The target is a DUF493 domain-containing protein from Myxococcota: MAQSTRRAPERELIESQHEFPGEYLIKAFGPASATFREGAVAAARGAVGDRVSVSERLSSKGNSVCVTLVLQAQTVDEVIATYERLHELSELKLIL

The starting binder is an antibody Fv: VH: EVQLVESGGGLVQPGGSLRLSCAASGFTFSLYEMHWVRQAPGKGLEWVSAISGSDGSTYYADSVKGRFTISRDNSKNTLYLQMNSLRAEDTAVYYCARLSYHRGPASIAFDVWGQGTLVTVSS VL: DIQMTQSPSSLSASVGDRVTITCQASQDIEDVLNWYQQKPGKAPKLLIYDASKLHTGVPSRFSGSGSGTDFTFTISSLQPEDIATYYCQQVWDDPWTFGQGTKVEIK

Computed backbone of the complex, before any changes:
């Protein structure tokens, strides 16, 4: 199962493809539970505070959710911190 | 120009060994996760193995686990696949592939492929 | 393992025709699906990622749609250079698996 929980892109890749300050989008997939959904939002807020917009999309059967986190990131460190916090979620299925 | 070139394929008897190489150019090799994907003659694609760019973690399909070893030498921009205890069902064209990175969100796809190297396992 | 089933296995069409290929996953994979083109004697080439997003440099006649278990790949106006086998791939869960392929030929 290790490949389904994709690690964060390398810092140098993020820096080469993005300008900071700037917008960075992360999709977190997991069960359609309050624990997972609230955990994903808290992960982003722990890194960027209120500088995140959140949307959700349920799977076709309603058992899982995609939580889309649009960060207004000041630095690449904030993006990396968000990835690290998301990887601590026990129910995380996949990050894009 | 981003390029991947495989080598080391050939004819080998069952139980034998072979080492494949994949030479990378045109991008910062050490930053990318790299994969091997194979295709048996006239058949579809089958994922074989992966190696992380960051910490060198390795991953294998169950069909090759314990027999194949993926490795990389970042100073030579080269990916390797050591294949031991080869079986007839390992006969395939072996491709190296680069795992993509796209502006957010990060995607998971093979955005660069080599042309492949043929491995034939036959008595 | 997540099985990916493509339909049809092969098809023939005329230049200019709309071509549709389907891919069905054995379980819900959200939109975490890619499409590849493999021309005869060549390596696969990424066309579409995340079910519907065109990879850089891919002509706009190629498109993808779907989520969950049912996905569609479309060539809006078939060109002679589109002769190839097309593969879907899920990257939702280990092991990553491909469909069996759909061979597209010109009449």
């Amino acid at each position: 199962m290790a490949q389904s929980t994709r690690r964060a892109p390398e810092r140098e890749l993020i820096e080469s493809q993005h300008e900071f300050p700037g917008e960075y989008l992360i999709k977190a997939f997991g069960p359609a539970s309050a624990t997972f959904r609230e955990g994903a939002v808290a992960a982003a807020r722990g890194a960027v505070g209120d500088r995140v917009s959140v949307s959700e999309r349920l799977s076709s059967k309603g058992n899982s959710v995609c939580v889309t986190l649009v960060l207004q990131a000041q630095t690449v460190d904030e993006v990396i911190a968000t990835y690290e916090r998301l990887h601590e979620l026990s129910e995380l299925k996949l990050i894009l | 120009e981003v390029q991947l070139v495989e080598s080391g394929g050939g004819l080998v008897q069952p139980g034998g060994s072979l080492r494949l190489s994949c030479a990378a150019s045109g991008f910062t090799f050490s930053l990318y996760e790299m994969h091997w994907v194979r295709q048996a003659p006239g058949k579809g694609l089958e994922w074989v193995s992966a190696i992380s760019g960051s910490d060198g973690s390795t991953y294998y399909a169950d069909s090759v686990k314990g027999r194949f070893t993926i490795s990389r030498d970042n100073s030579k921009n080269t990916l390797y696949l050591q294949m031991n205890s080869l079986r007839a069902e390992d006969t395939a064209v072996y491709y190296c592939a680069r795992l993509s990175y796209h502006r957010g969100p990060a995607s998971i796809a093979f955005d660069v492929w080599g042309q492949g190297t043929l491995v034939t396992v036959s008595s | 393992d997540i099985q990916m089933t493509q339909s049809p296995s092969s098809l023939s069409a005329s230049v200019g025709d709309r071509v549709t290929i389907t891919c069905q996953a054995s379980q819900d994979i959200e939109d975490v699906l890619n499409w590849y083109q493999q021309k005869p004697g060549k390596a696969p080439k990424l066309l579409i990622y995340d079910a519907s997003k065109l990879h850089t440099g891919v002509p706009s006649r190629f498109s993808g749609s779907g989520s969950g278990t049912d996905f569609t790949f479309t060539i809006s106006s078939l060109q002679p250079e589109d002769i190839a086998t097309y593969y879907c791939q899920q990257v939702w869960d280990d092991p990553w698996t491909f469909g069996q392929g759909t061979k597209v030929e010109i009449k």

Binder residues carry H: or L: for the heavy or light chain and are numbered sequentially along each, while target residues have no prefix. The site has two parts. An N-terminal stretch of helix and loop presents basic Arg6 and Arg7, acidic Glu10 and Glu12, and nonpolar Pro9 and Leu13, mainly to the heavy chain. A sheet presents Phe29, Leu94 and Leu96, bordered by Lys27, Arg57 and Lys93, to the light chain and part of CDR-H3. All structures and binding effects described here come from computation rather than measurement. Each candidate is made from, and compared with, the incumbent, the best design so far.

If H:L99D + L:D93L + L:W96A is introduced, binding is predicted to weaken. H:Leu99 and L:Trp96 originally lie against Arg6, the tryptophan also meets Gln3, and L:Asp93 forms a salt bridge with Lys93. None of the replacements keeps a stable contact, and H:Trp47 and H:Tyr59 also let go of Gln3. The cost cannot be divided among the swaps.

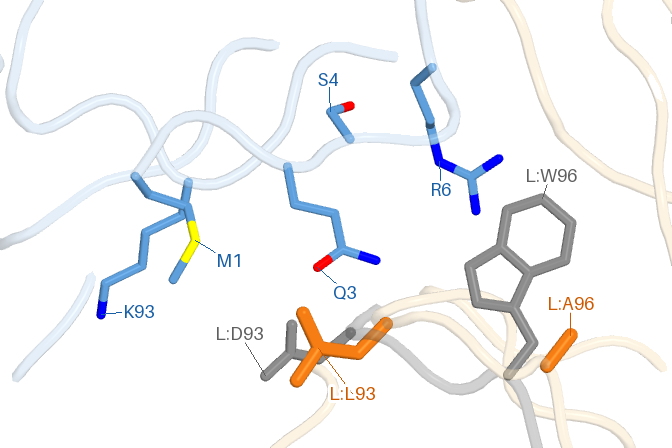
L:D93L and L:W96A near Gln3, Arg6 and Lys93, with old side chains gray, new ones orange and target residues blue. Each close-up shows one of several predicted models, with close polar atoms joined by dashes; a bond that most other predictions lack is treated as absent in the text.

In a word, the prediction for H:Y101Q is worse. The CDR-H3 tyrosine rests against Pro9, Leu13, Gln17 and His18 and hydrogen-bonds to His18 and Tyr24. Glutamine retains only Pro9. Although it can form hydrogen bonds, its flexible chain apparently cannot stand in for a broad, rigid ring.

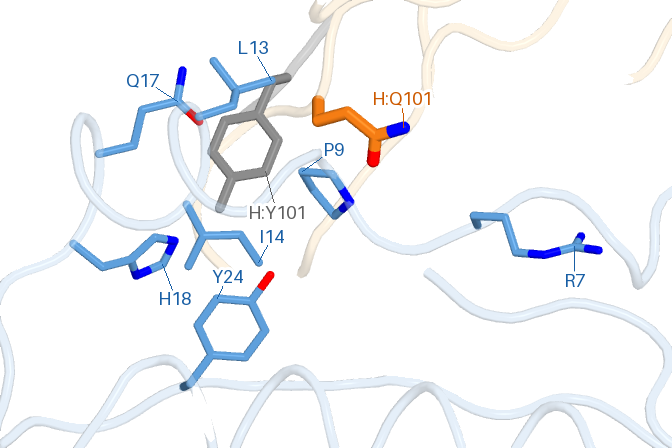
H:Y101Q near Pro9, Leu13, Gln17, His18 and Tyr24.

Following H:S57R + H:Y101G + L:V32K, the binder is expected to bind far less tightly. The swaps remove the same ring, put a charge where L:Val32 meets nonpolar Phe29 and Leu94, and enlarge a serine that only grazes Arg7. Lost hydrophobic packing is a plausible cause, but this candidate cannot be placed reliably on the target, so its contacts are unknown.

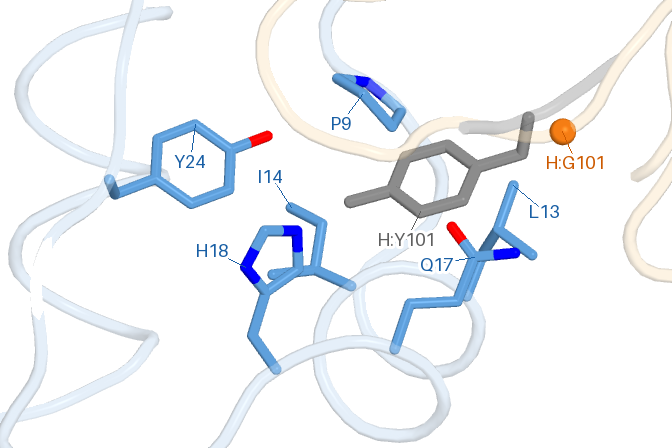
H:Y101G near Pro9, Leu13, His18 and Tyr24.

Through H:S54K + H:Y59H + H:S100Q, the modelled affinity rises. In CDR-H2, H:Lys54 keeps the backbone hydrogen bond to Glu10 and adds packing against it, bringing positive charge to an acidic patch. H:His59 meets Met1, whereas the tyrosine met Ala2 and Gln3 and hydrogen-bonded to Arg7. Arg7 trades its salt bridge with H:Asp55 for one with H:Glu33 and settles against L:Trp96. Neither H:Ser100 nor H:Gln100 makes a lasting contact here. The gain belongs to the set, which becomes the incumbent.

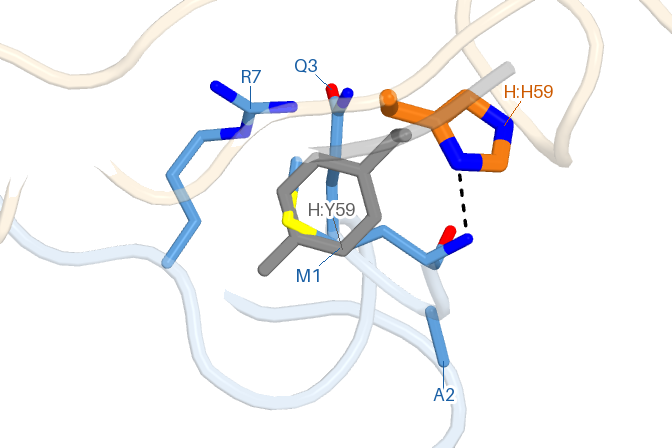
H:Y59H near Met1, Ala2, Gln3 and Arg7.

H:L31Y is likely an improvement, according to the model. The CDR-H1 leucine touches Glu10, Glu12 and Leu13, while tyrosine lies along the helix over Glu12, Leu13 and Ser16. Nearby, H:Gly53 gains a backbone hydrogen bond to Glu10, and H:Lys54 a salt bridge to Glu12. A longer side chain with a polar tip may suit this partly charged surface and help seat CDR-H2. The swap is carried forward.

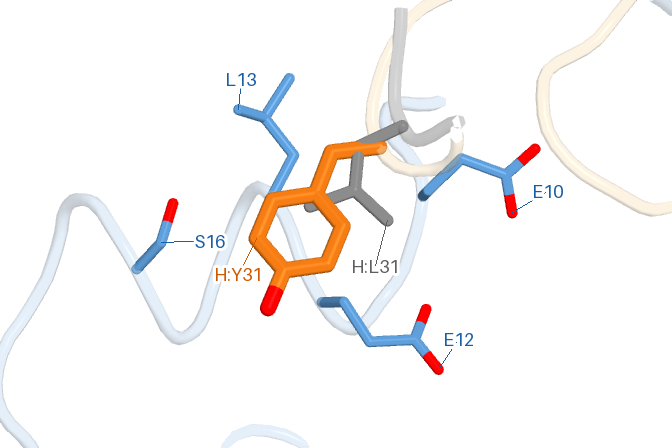
H:L31Y near Glu10, Glu12, Leu13 and Ser16.

If H:A106Y + H:S107V + H:I108Y is introduced, predicted binding weakens sharply. In this part of CDR-H3, the alanine contacts Lys27 and Leu96, the isoleucine contacts Leu96, and the serine brushes it. Both tyrosines keep Leu96, with H:Tyr106 reaching Pro9 and H:Tyr108 reaching Arg6, Leu94 and the Ile95 backbone, while the valine has no regular partner. The binder shifts, losing contacts with Gln3, Ser16 and Gln17. The added bulk seems to win local contacts at the expense of overall fit.

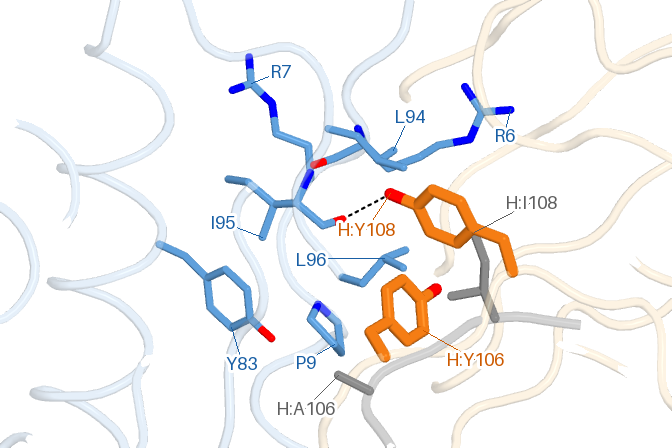
H:I108Y and H:A106Y near Arg6, Pro9, Leu94 and Leu96.

For H:H59Y, the one-word forecast is worse. Histidine touches Met1 and Gln3 in the incumbent, and the restored tyrosine keeps only Gln3. H:Tyr101, which by now lies along Arg7, Ala8 and Pro9, loses Arg7 and its hydrogen bond to the Ala8 backbone, and L:Asp94 loses its bond to the Ser4 backbone. This reversal isolates a benefit of histidine, perhaps because its smaller ring better accommodates the target's N-terminus.

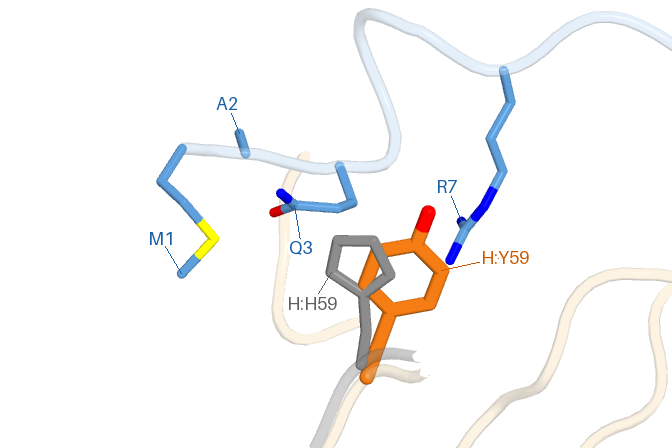
H:H59Y near Met1, Ala2, Gln3 and Arg7.

Following H:Y31F + H:S52G + H:R103N, the binder is predicted to hold the target much less tightly. The incumbent's H:Arg103 reaches His18 and hydrogen-bonds to Tyr24, Tyr83 and the Leu25 backbone, whereas the shorter asparagine only skims His18 and Leu25. Phenylalanine keeps Glu12 and Leu13 but drops Ser16, and H:Gly52 is as marginal to Glu10 as the serine was. The lost reach of arginine is the most visible change, though its cost is not isolated.

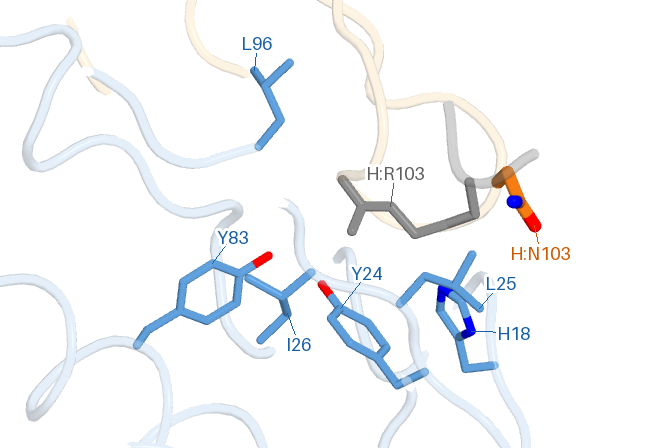
H:R103N near His18, Tyr24, Leu25 and Tyr83.

With H:Y32P + H:R103L + L:D50Y, computed affinity falls steeply. H:Tyr32 covers Leu13 in the incumbent, H:Arg103 supplies its hydrogen bonds, and L:Asp50 in CDR-L2 pairs with Lys27. Proline restricts the backbone, a leucine side chain cannot hydrogen-bond, and tyrosine lacks the negative charge. Any of these could matter, but the modelled complex is too uncertain to say which.

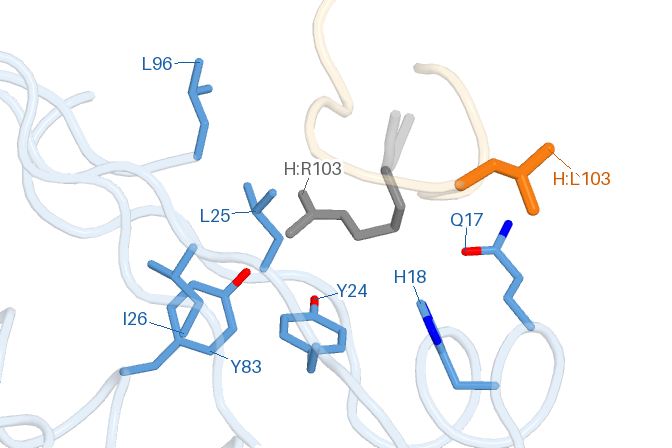
H:R103L, laid onto the earlier design's pose, near His18, Tyr24, Leu25 and Tyr83.

H:S57R is predicted to be a wash. The CDR-H2 serine has no consistent partner, and arginine extends to Ala2. Touching the exposed end of a chain probably buries too little to matter, and the incumbent stands.

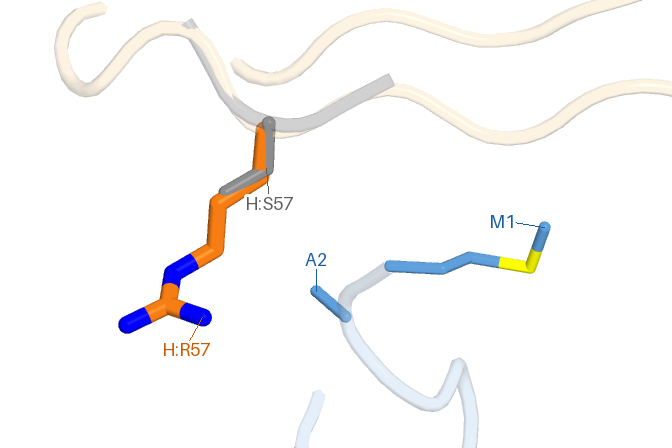
H:S57R near Met1 and Ala2.

If H:Y31V + H:S107F + L:W92Y is introduced, binding is expected to weaken greatly. Valine keeps Leu13 but loses Glu12 and Ser16, and the neighboring CDR-H2 gives up contacts with Glu10 and Glu12, consistent with a need for reach here. H:Phe107 finds no partner where serine brushed Leu96. In CDR-L3, tyrosine retains the tryptophan's contacts with Lys93 and Leu94 but misses Phe29, so both parts of the site are affected.

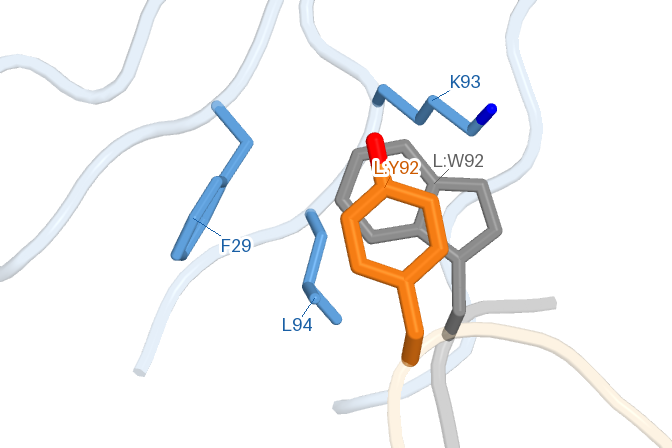
L:W92Y near Phe29, Lys93 and Leu94.

Summed up briefly, H:S57R + H:Y101S + H:P105Y is predicted to be far worse. The arginine finds Arg7, but serine makes only glancing contacts in place of the tyrosine's hold on Arg7, Ala8 and Pro9. H:Tyr105 engages nothing steadily where proline grazed Lys27. The binder moves, and H:Gln100 and H:Arg103 lose contacts with Gln17, His18 and Tyr24. Since H:S57R alone is neutral, the CDR-H3 swaps are the likelier cause.

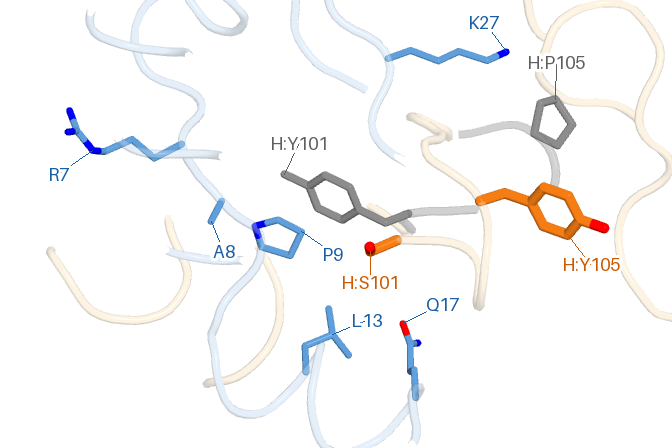
H:Y101S and H:P105Y near Arg7, Ala8, Pro9 and Lys27.

Following H:S57R + L:E30F + L:W92F, the binder is predicted to bind more tightly. L:Glu30 in CDR-L1 touches Phe29 and Ser59, pairs with Arg57 and hydrogen-bonds to Ser64. Phenylalanine gives up those polar bonds but spreads across Phe29, Arg57, Leu58, Ser59, Ser64, Val65 and Cys66, while L:Asp28 gains hydrogen bonds to Ser60. L:Phe92 preserves the tryptophan's partners, H:Arg57 scarcely reaches Arg6, and H:Tyr31 loses Ser16. Fuller coverage of the sheet is the likeliest explanation, although L:E30F is not tested alone. All three swaps enter the incumbent.

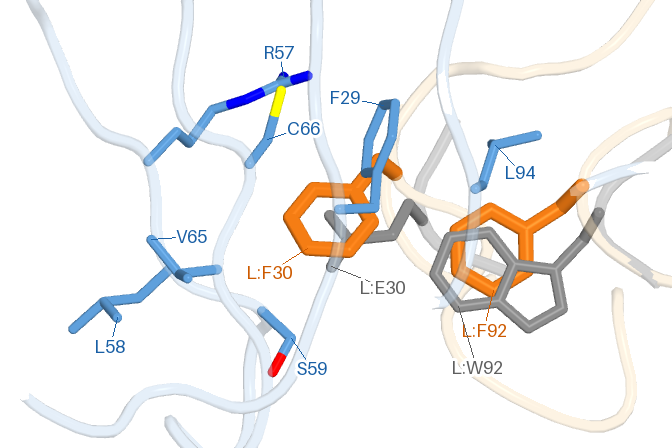
L:E30F and L:W92F near Phe29, Arg57, Val65, Cys66 and Leu94.

When the binder is modified by H:H59N + H:Y101A + L:F30L, its modelled affinity drops a long way. Asparagine loses Gln3, alanine touches Leu13 instead of Arg7 through Pro9, and leucine no longer covers Arg57, Leu58 or Cys66. The binder repositions, and the salt bridge from H:Glu33 to Arg7 breaks. Each swap removes a ring, suggesting that flat packing surfaces matter, but their separate shares are unknown.

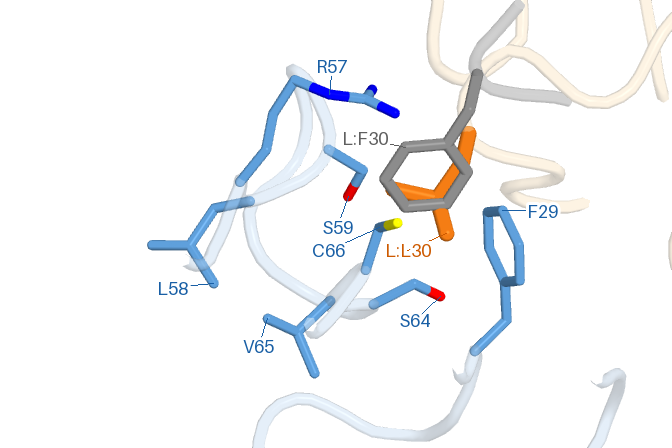
L:F30L near Phe29, Arg57, Ser59, Ser64 and Cys66.

L:D93F is likely a wash in predicted binding. The aspartate's salt bridge to Lys93 disappears, phenylalanine makes no stable contact, and L:Phe92 also leaves Lys93. The contacts do not explain this tolerance, though exposed ion pairs often contribute little because water competes for both charges. The incumbent keeps its aspartate.

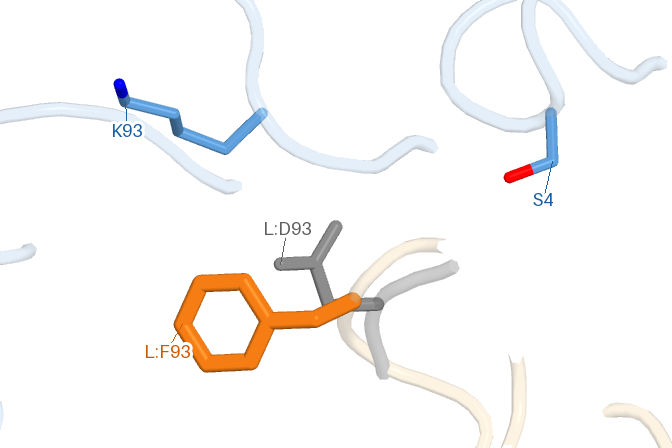
L:D93F near Ser4 and Lys93.

If H:Y31R is introduced, binding is expected to stay about the same. Arginine lies against Glu12 and Leu13 as tyrosine does, without forming a salt bridge, and H:Tyr101 picks up Leu13. Both side chains are long and end in a polar group, which may matter more here than aromaticity. Tyrosine is retained.

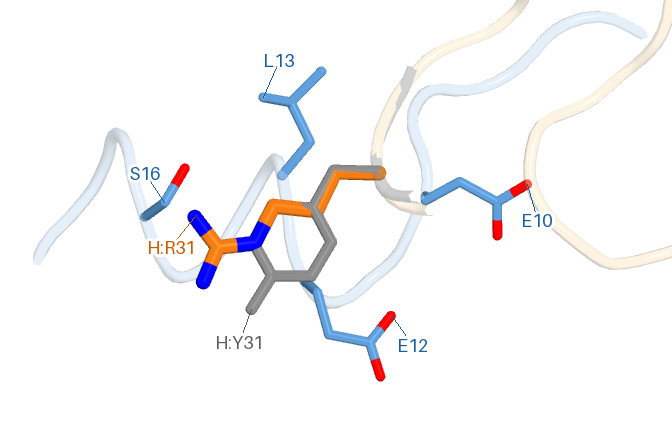
H:Y31R near Glu10, Glu12, Leu13 and Ser16.

In a word, H:E33T is computed to be worse. The CDR-H1 glutamate forms a salt bridge with Arg7, which short, neutral threonine cannot replace. The binder shifts, Arg7 leaves H:Tyr101 and ends up beside the like charge of H:Arg57, and contacts with Gln17 and Lys27 are lost. This ion pair appears to organize the surrounding interface.

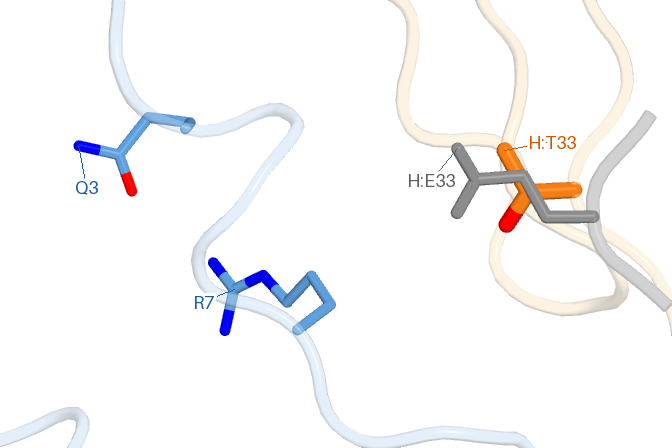
H:E33T near Gln3 and Arg7.

Following H:H59Y + L:F30V + L:W96R, the binder is predicted to bind far less tightly. Tyrosine, already unfavorable alone, contacts Arg7 instead of Gln3. Valine keeps only Phe29 from the patch that phenylalanine covered, and L:Asp28 loses its bond to the Ser60 backbone. L:Arg96 still touches Arg7, but sets a positive charge where that residue had an aromatic face. Lost packing and repulsion may both contribute.

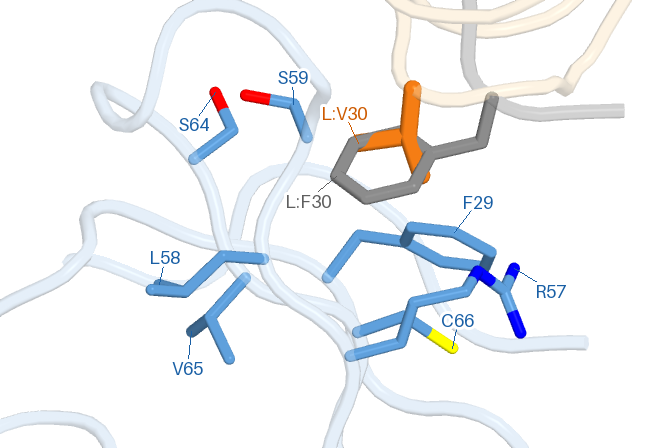
L:F30V near Phe29, Arg57, Ser59, Val65 and Cys66.

The best design overall carries H:L31Y + H:S54K + H:S57R + H:Y59H + H:S100Q + L:E30F + L:W92F. It is predicted to bind far better than the starting antibody, and its interface is modelled with confidence.

Its sequence is: VH: EVQLVESGGGLVQPGGSLRLSCAASGFTFSYYEMHWVRQAPGKGLEWVSAISGKDGRTHYADSVKGRFTISRDNSKNTLYLQMNSLRAEDTAVYYCARLQYHRGPASIAFDVWGQGTLVTVSS VL: DIQMTQSPSSLSASVGDRVTITCQASQDIFDVLNWYQQKPGKAPKLLIYDASKLHTGVPSRFSGSGSGTDFTFTISSLQPEDIATYYCQQVFDDPWTFGQGTKVEIK

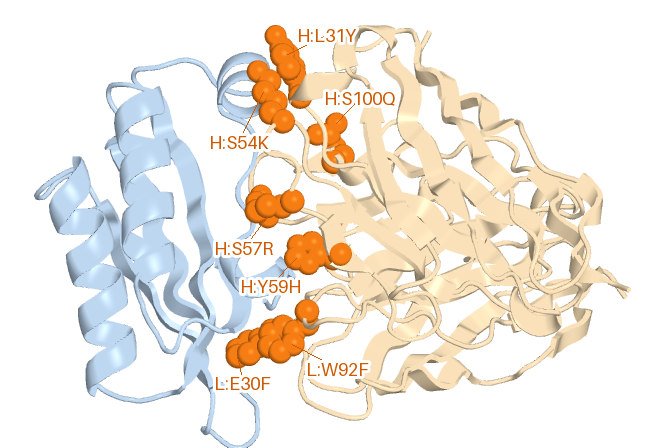
The whole final complex, with the target pale blue, the binder pale orange and side chains that differ from the start as orange spheres.

On the target's sheet, the predictions favor broad nonpolar coverage. L:Phe30 spans the patch from Phe29 to Cys66, L:Val32 and L:Phe92 meet Phe29 and Leu94, and the aliphatic H:Ala106 and H:Ile108 meet Leu96. At the rim, acidic L:Asp31 and L:Asp50 pair with Arg57 and Lys27. These preferences rest on contacts and combined swaps.

Along the N-terminal stretch, single swaps give firmer guidance. The predictions favor tyrosine's ring at H:101 beside Pro9, an acid at H:33 for Arg7, histidine over tyrosine at H:59, and a long, polar-tipped residue such as tyrosine or arginine at H:31 over Glu12 and Leu13. H:Lys54 near Glu10 and Glu12, L:Trp96 against Arg7, and H:Arg103 reaching His18 appear to support them. H:57 and L:93 tolerate the swaps tried there alone. The predictions argue against shrinking the rings at H:101 and L:30, crowding CDR-H3 near Leu96, and depriving Arg7 of its acidic or aromatic partners.